# Mutating a minibinder against HypA

The target was the hydrogenase maturation factor HypA from Bacillales.

Target sequence: MHELSIAHSLVELAMEAAENSGIKQVKALYLKLGALSGVVKEALEFSFDVVVQGTPLEGAKLIIEDVPVKVFCPDCQEARILPEPFPMRCPVCGTKTGQVLAGREMELYALEGGEENARDGVESSNCRNSSECSEEK

Starting binder sequence: MEITVEIRDPDDNTVMIEIYLEFRDDDGDWWRLELTHRLNAAGLSREKRERIAERIAASLADNQRDLFFPQ

A model of the two together, with the target as the first chain:
Amino acid sequence: MHELSIAHSLVELAMEAAENSGIKQVKALYLKLGALSGVVKEALEFSFDVVVQGTPLEGAKLIIEDVPVKVFCPDCQEARILPEPFPMRCPVCGTKTGQVLAGREMELYALEGGEENARDGVESSNCRNSSECSEEK
Amino acid sequence: MEITVEIRDPDDNTVMIEIYLEFRDDDGDWWRLELTHRLNAAGLSREKRERIAERIAASLADNQRDLFFPQ
């Protein structure tokens, strides 16, 4: 499942971003997901829930903002929201257009930290695969 | 269909994945679509950023191929 591989990559990115920001407990990840990505929202959400099991992100939610395809129709000279990602035709006049104004996004744009269990709970861990670890091994 | 992937590091915190889809539709018209994805990659080494970006790009390209050519 392609969504599983994407979810794994998102978790990897989020763990690094949380460490760099000092967030101990990630509560949510915020993702802008364009319809032209071809990614199925529910499949990605399911894959995310599977991938976070056994990681520091366990219990975190993936919050997805769907972005519909918006194109500029050169014949109408207007922006149009498409009912489906393809075919890329103006829904009013039928003109083919590849002038995409929105819908190609895939952006992990925010992490939310929770205060409920924000503690120094990993001080006994030697390394988190960070470059800040000393060469103890 | 031809898929071209370009990965850029505009700064130490961001990876941009540019996917170009080039194909001929059933009417014989050529399309070139640029799909640009921006990821926060703060703190990752260059090799790790490239590896993650390549994995995401491959999965996106496969999904996008199915979107435009569902057979």
């Amino acid at each position: 499942m392609h969504e599983l591989s994407i979810a794994h990559s998102l978790v990897e990115l989020a763990m690094e971003a949380a460490e760099n920001s000092g967030i101990k407990q990630v509560k949510a990840l915020y993702l802008k997901l364009g319809a032209l990505s071809g990614v199925v929202k529910e499949a990605l959400e399911f894959s995310f829930d599977v991938v976070v099991q056994g990681t520091p992100l366990e219990g975190a939610k993936l919050i997805i903002e769907d972005v519909p395809v918006k194109v500029f129709c050169p014949d109408c000279q207007e922006a149009r929201i498409l009912p489906e990602p393809f075919p890329m035709r103006c829904p009013v006049c039928g003109t083919k257009t590849g002038q995409v104004l929105a819908g190609r996004e895939m952006e992990l744009y925010a992490l939310e930290g929770g205060e409920e269990n924000a503690r120094d709970g990993v001080e006994s861990s030697n390394c988190r695969n960070s470059s800040e670890c000393s060469e103890e091994k | 269909m031809e898929i071209t992937v370009e990965i850029r590091d505009p700064d130490d915190n961001t990876v941009m994945i540019e996917i170009y889809l080039e194909f001929r539709d059933d009417d014989g018209d050529w399309w070139r679509l640029e799909l640009t994805h921006r990821l926060n990659a703060a703190g990752l080494s260059r090799e790790k950023r490239e590896r993650i970006a390549e994995r995401i790009a491959a999965s996106l390209a496969d999904n996008q191929r199915d979107l435009f050519f569902p057979q």

All structures and effects described here were computed, not measured, by predicting each complex and evaluating its binding interface.

## W31Y + H37Y

The first variant, W31Y + H37Y, was predicted to leave binding about the same. In the binder's third strand, W31 had packed against target M88, K96 and T97, while H37 had touched target M106 and hydrogen-bonded to the backbone of R104. Tyrosine preserved a ring at both sites, but the variant could not be placed reliably on the target. The starting design remained the template, the best design so far and the basis for further mutations.

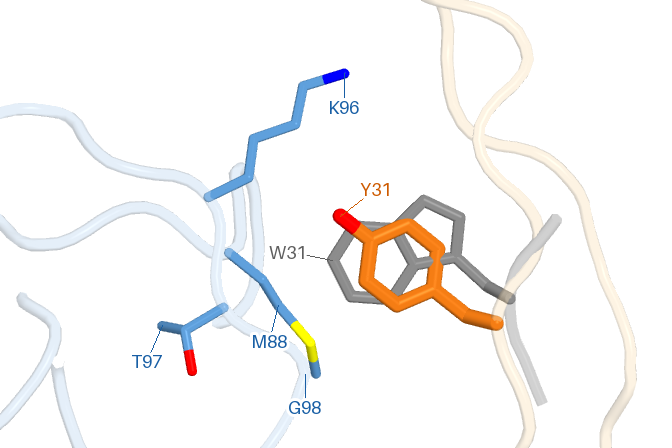
Binder mutation W31Y, with the old side chain in gray, the new one in orange and target M88, K96, T97 and G98 in blue. Dashes in these pictures mark polar contacts in a single prediction; some don't hold up in repeat predictions, and the text doesn't count them.

## D29W

On its own, D29W was predicted to weaken binding. Binder D29, in strand 3, had formed a salt bridge with target K96. The position of the tryptophan was uncertain, but a bulky neutral ring cannot form such a bridge, which suggests that an acid better suited this basic patch.

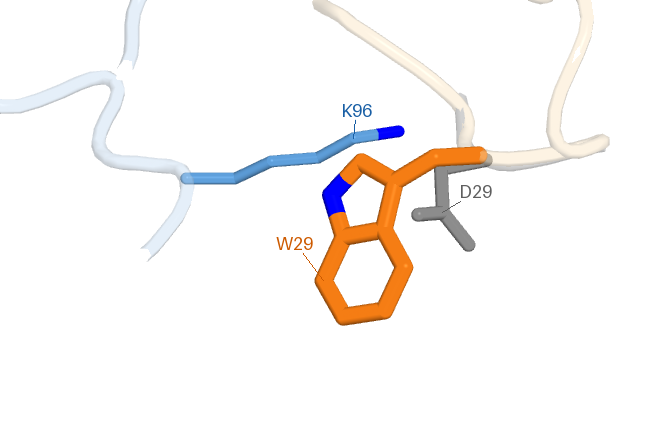
Binder mutation D29W beside target K96.

## F23M + L33Q + A42L

The combination F23M + L33Q + A42L was predicted to be harmful and was dropped. Binder F23, in strand 2, had rested on target F86, and binder L33, in strand 3, on target M88. The binder's loop residue A42 had no consistent partner. No dependable model emerged, so poorer hydrophobic packing after losing a ring and adding an amide is only a possible explanation.

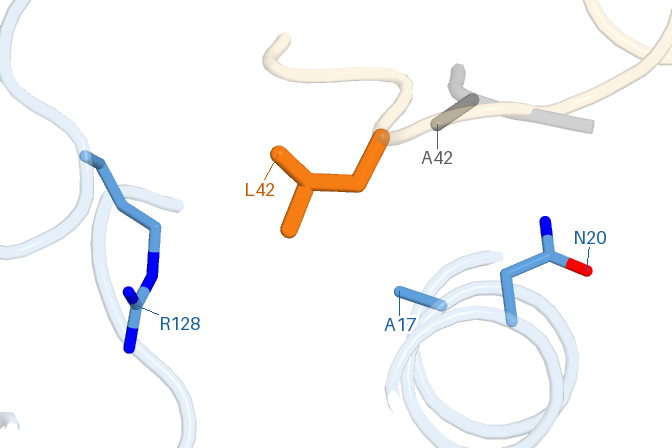
Binder mutation A42L with target A17, N20 and R128.

## D29Q + L33F + R38W

Predicted binding weakened with D29Q + L33F + R38W, and the template was retained. These strand 3 mutations removed the charge paired with target K96, enlarged the side chain against target M88, and replaced an arginine that had only grazed target M106 and E107. The new contacts were uncertain, and no single mutation could be blamed.

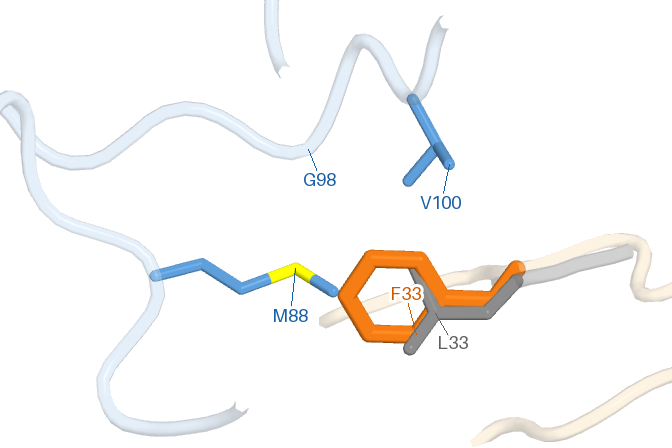
Binder mutation L33F with target M88, G98 and V100.

## L33V + Q64K

The pair L33V + Q64K was predicted to be harmless, but offered no gain and was not kept. Binder L33 had contacted target M88, and Q64, in the binder's helix, had contacted target S37. Valine kept the first site hydrophobic and lysine added a charge at the second, although the model was too uncertain to show what either touched.

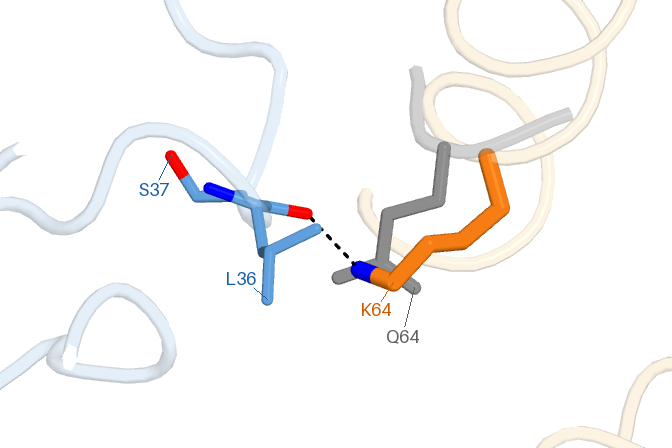
Binder mutation Q64K near target L36 and S37.

## E34R + N40I

With E34R + N40I, predicted binding hardly changed, so the template stayed. Binder N40, in strand 3, had only brushed target L13 and L108, whereas isoleucine packed against L108 and Y109 and made a backbone hydrogen bond with L108. Binder R34 retained the backbone hydrogen bond to target R104 but brought two positive charges together. That repulsion may have offset the added packing.

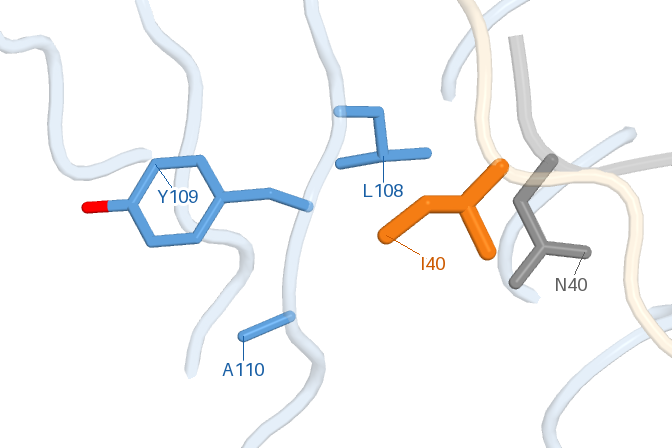
Binder mutation N40I with target L108, Y109 and A110.

## D29W + A42M + N63H

The variant D29W + A42M + N63H was predicted to weaken binding and was discarded. In the binder, helix residue N63 had lain against target H2 and G38, and A42 had lacked a regular contact. The replacements could not be located with confidence. Since D29W, which removed the salt bridge to target K96, had been unfavorable alone, it may have been sufficient here too.

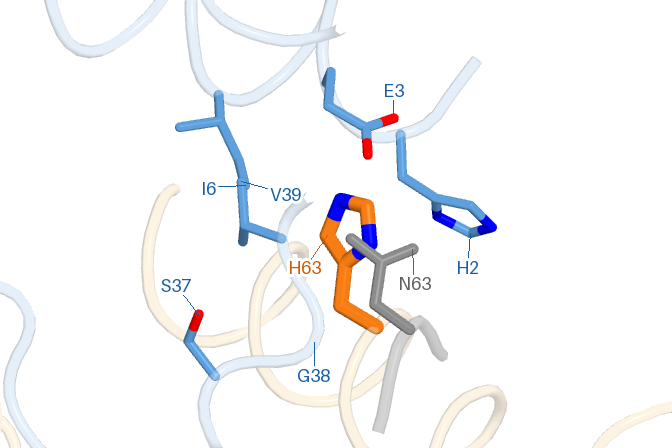
Binder mutation N63H among target H2, E3, I6, S37, G38 and V39.

## L33S + L35V

Together, L33S + L35V were predicted to be harmful, and neither was kept. The two binder leucines in strand 3 had packed against target M88 and L36, respectively. Shortening both, and making one polar, may have left this hydrophobic surface poorly covered, but there was no reliable complex to confirm it.

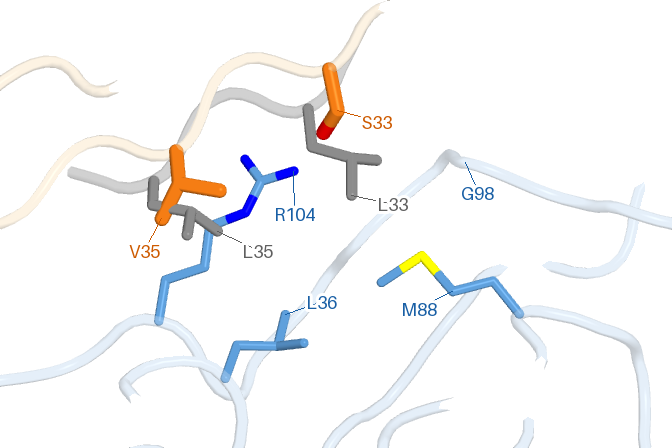
Binder mutations L33S + L35V with target L36, M88, G98 and R104.

## D27Y + H37W

The mutations D27Y + H37W were predicted to be roughly neutral and were not adopted. Like histidine, binder W37 hydrogen-bonded to the backbone of target R104 and touched M106, and its larger ring also packed against S37 and R104. In a binder loop, Y27 gave up the salt bridges to target R89 and K96. Binder D25 and D29 lost K96 as well, though D29 paired with R89 instead and binder W30 and N63 gained hydrogen bonds. The gains and losses apparently balanced.

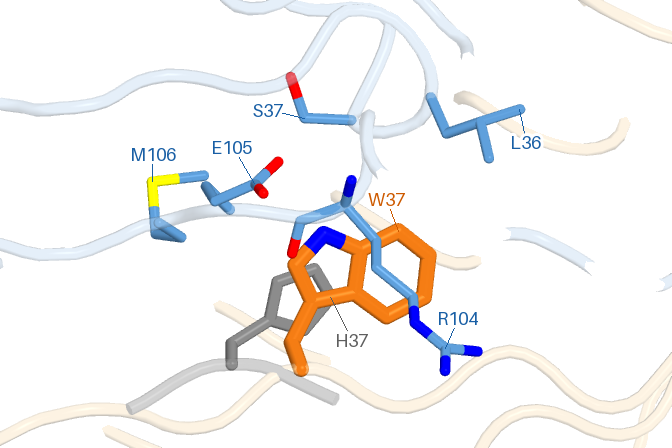
Binder mutation H37W with target L36, S37, R104, E105 and M106.

## H37F + S59D

The pair H37F + S59D was predicted to strengthen binding. Binder F37 lost the hydrogen bond to the target backbone but spread its ring across target L36, S37, R104 and M106. In the binder's helix, D59 kept serine's contact with target I6 and added hydrogen bonds to H2 and S5, both able to donate to a carboxylate. Target S37 also exchanged its contact with binder Q64 for a hydrogen bond with N63. Either mutation could have supplied the benefit, and both entered the new template.

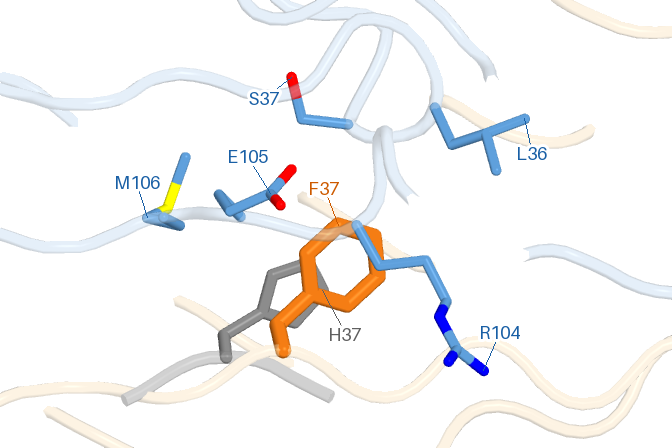
Binder mutation H37F with target L36, S37, R104, E105 and M106.

## L33F + L44H + L60V

Introducing L33F + L44H + L60V was predicted to be harmful, so the template was unchanged. The three binder leucines had all provided packing: L33 against target M88, loop residue L44 against L13 and E16, and helix residue L60 against S37 and M106. Changes in size or polarity may have spoiled these fits, although the variant's placement was unreliable.

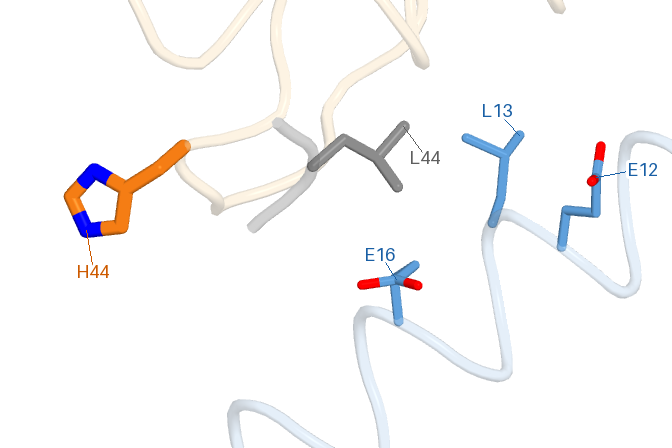
Binder mutation L44H, with the variant overlaid on the template's pose, near target E12, L13 and E16.

## M1Q + L35N + D66R

The variant M1Q + L35N + D66R was predicted to be helpful and became the template. Binder positions 1, at the chain's start, and 66, in the helix, had no lasting target contact before or after. Binder L35 had packed against target R104, whereas asparagine only skimmed L36 and R104. Binder F68 gained a contact with target L36, but these small shifts did not clearly explain the result.

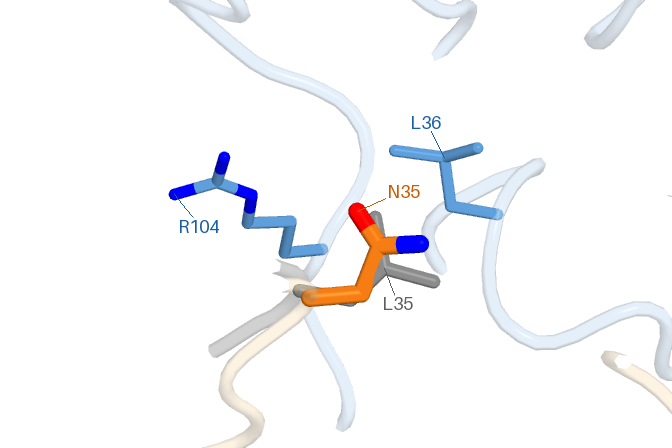
Binder mutation L35N near target L36 and R104.

## W31Y + D62E

With W31Y + D62E, binding was predicted to weaken greatly, and the variant was rejected. Binder W31 had packed against target M88, K96 and T97, which the smaller tyrosine scarcely reached. In the helix, binder E62 still touched target H2 but lacked aspartate's hydrogen bond to it. Binder L60 and N63 also lost their contacts with target S37. The longer acid may have fitted poorly beside H2, but its effect could not be separated from that of the looser ring.

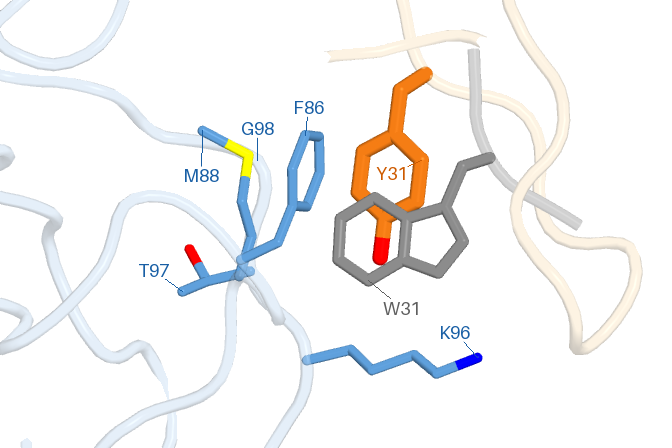
Binder mutation W31Y with target F86, M88, K96, T97 and G98.

## F37M

The single mutation F37M was predicted to weaken binding. Binder F37 had contacted target L36, S37 and R104, while methionine contacted S37 and M106. In the binder's helix, L60 and N63 lost target S37, and L67 lost target G38. A rigid ring may have supported this region better than a flexible chain, and the template kept its phenylalanine.

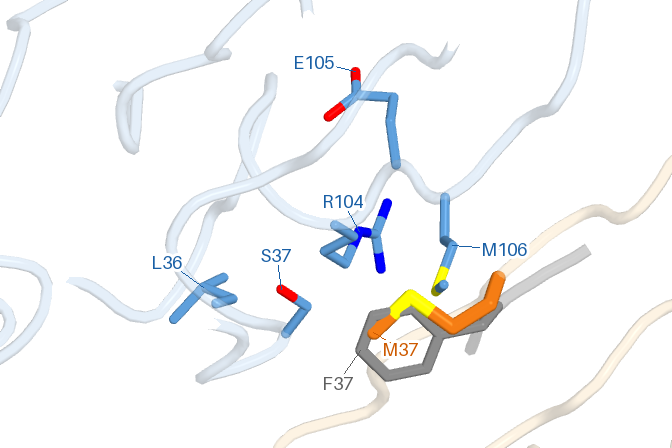
Binder mutation F37M with target L36, S37, R104, E105 and M106.

## T14I + N40L + A42I

The combination T14I + N40L + A42I was predicted to be very harmful and was set aside. Binder position 14, in strand 2, remained without a stable contact. Binder N40 and A42 had made only glancing contacts, whereas L40 packed along target L108, Y109 and A110, and the backbone of I42 hydrogen-bonded to target N20. Strand 3 also gained backbone hydrogen bonds to the target. Against this, binder F37 lost target L36 and R104, and binder L44 lost target L13. These mixed changes did not account for so large a decline.

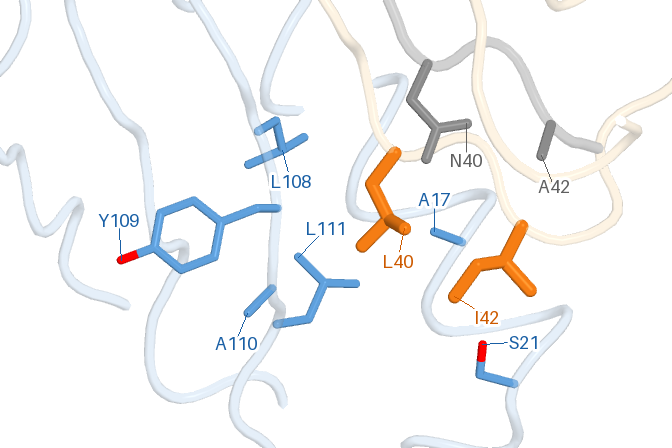
Binder mutations N40L + A42I with target A17, S21 and L108 through L111.

## L39F + I56L

Predicted binding strengthened with L39F + I56L, and both were carried forward. Binder L39, in strand 3, had hardly reached target M106, but phenylalanine packed against L10 and L13 in a target helix and M106 and L108 in a target strand. Binder L56, in the helix, kept the contact with target S9 and added I6. Binder T36 gained backbone hydrogen bonds with target R104 and M106, although binder F37 and L60 lost some packing. Better filling of the hydrophobic surface between helix and strand was a plausible cause, but neither mutation was tested alone.

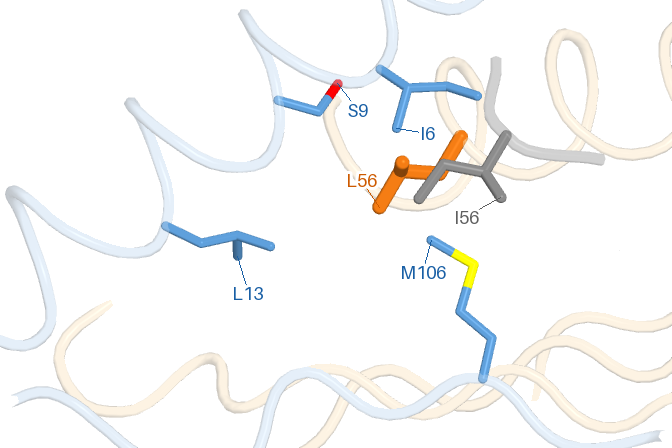
Binder mutation I56L with target I6, S9, L13 and M106.

## N40L

By itself, N40L was predicted to be helpful, and it joined the template. Binder N40 had already formed a backbone hydrogen bond with target L108. Leucine preserved it and added packing against target L108, L111, N129 and S130. Binder G43 also gained a backbone hydrogen bond to target N20, and binder L67 reached target F86. Hydrophobic residues at position 40 had brought no net gain in earlier variants, so the benefit probably depended on this template or had been masked by accompanying mutations.

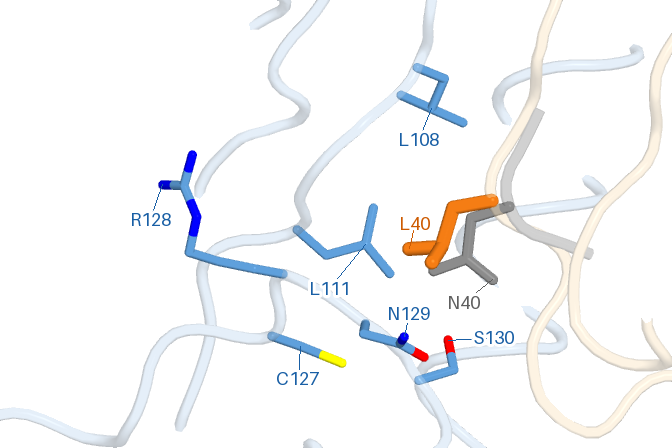
Binder mutation N40L with target L108, L111 and C127 through S130.

## W31Y + A42I + Q64N

The variant W31Y + A42I + Q64N was predicted to strengthen binding and was adopted. Binder Y31 retained target M88 and G98 but lost K96 and T97. Binder I42 packed against target A17, where alanine had touched S130. Binder N64 kept the hydrogen bond to the backbone of target S37, while binder N35 took over the one to L36. Binder L33 gained target V100 and R104, and binder L40 lost its packing against L108. Both W31Y and A42I had appeared in much poorer variants, suggesting that their surroundings mattered, and no one mutation could be credited.

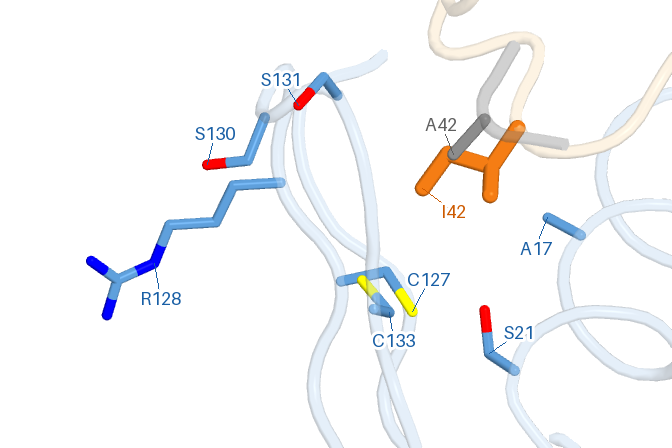
Binder mutation A42I with target residues including A17, S21, R128 and S130.

## The final design

This last template was the best design overall, with a confidently modelled interface and far stronger predicted binding than the start. It carried M1Q + W31Y + L35N + H37F + L39F + N40L + A42I + I56L + S59D + Q64N + D66R.

Final binder sequence: QEITVEIRDPDDNTVMIEIYLEFRDDDGDWYRLENTFRFLAIGLSREKRERIAERLAADLADNNRRLFFPQ

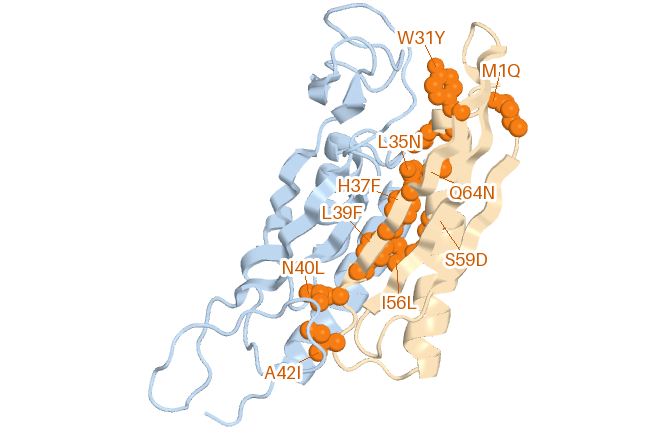
The final complex, with the target in pale blue, the binder in pale orange and side chains that differ from the start as orange spheres.

## What HypA wants from a binder

The predictions favored a binder strand whose backbone, at positions 36, 38 and 40, paired with target R104, M106 and L108. Along it they favored an aromatic ring at 37, phenylalanine at 39 against target L10, L13, M106 and L108, and leucine at 40. Only the choices at 37 and 40 were supported by single mutations.

On the binder's helix, the favored pattern combined hydrophobic residues at 52 and 56, against target I6, S9 and L13, with aspartates at 59 and 62 near target H2. Basic residues at 48, 51 and 55 faced target E12 and E16. Elsewhere, binder acids at 25, 27 and 29 met target R89 and K96, and hydrophobic or aromatic residues at 23, 31, 33, 67 and 68 covered target L36, F86, M88 and V100.

The predictions argued against tryptophan at binder position 29 and methionine at 37. Less directly, because the evidence came from combined mutations, they also disfavored polar residues or phenylalanine at 33 and glutamate at 62.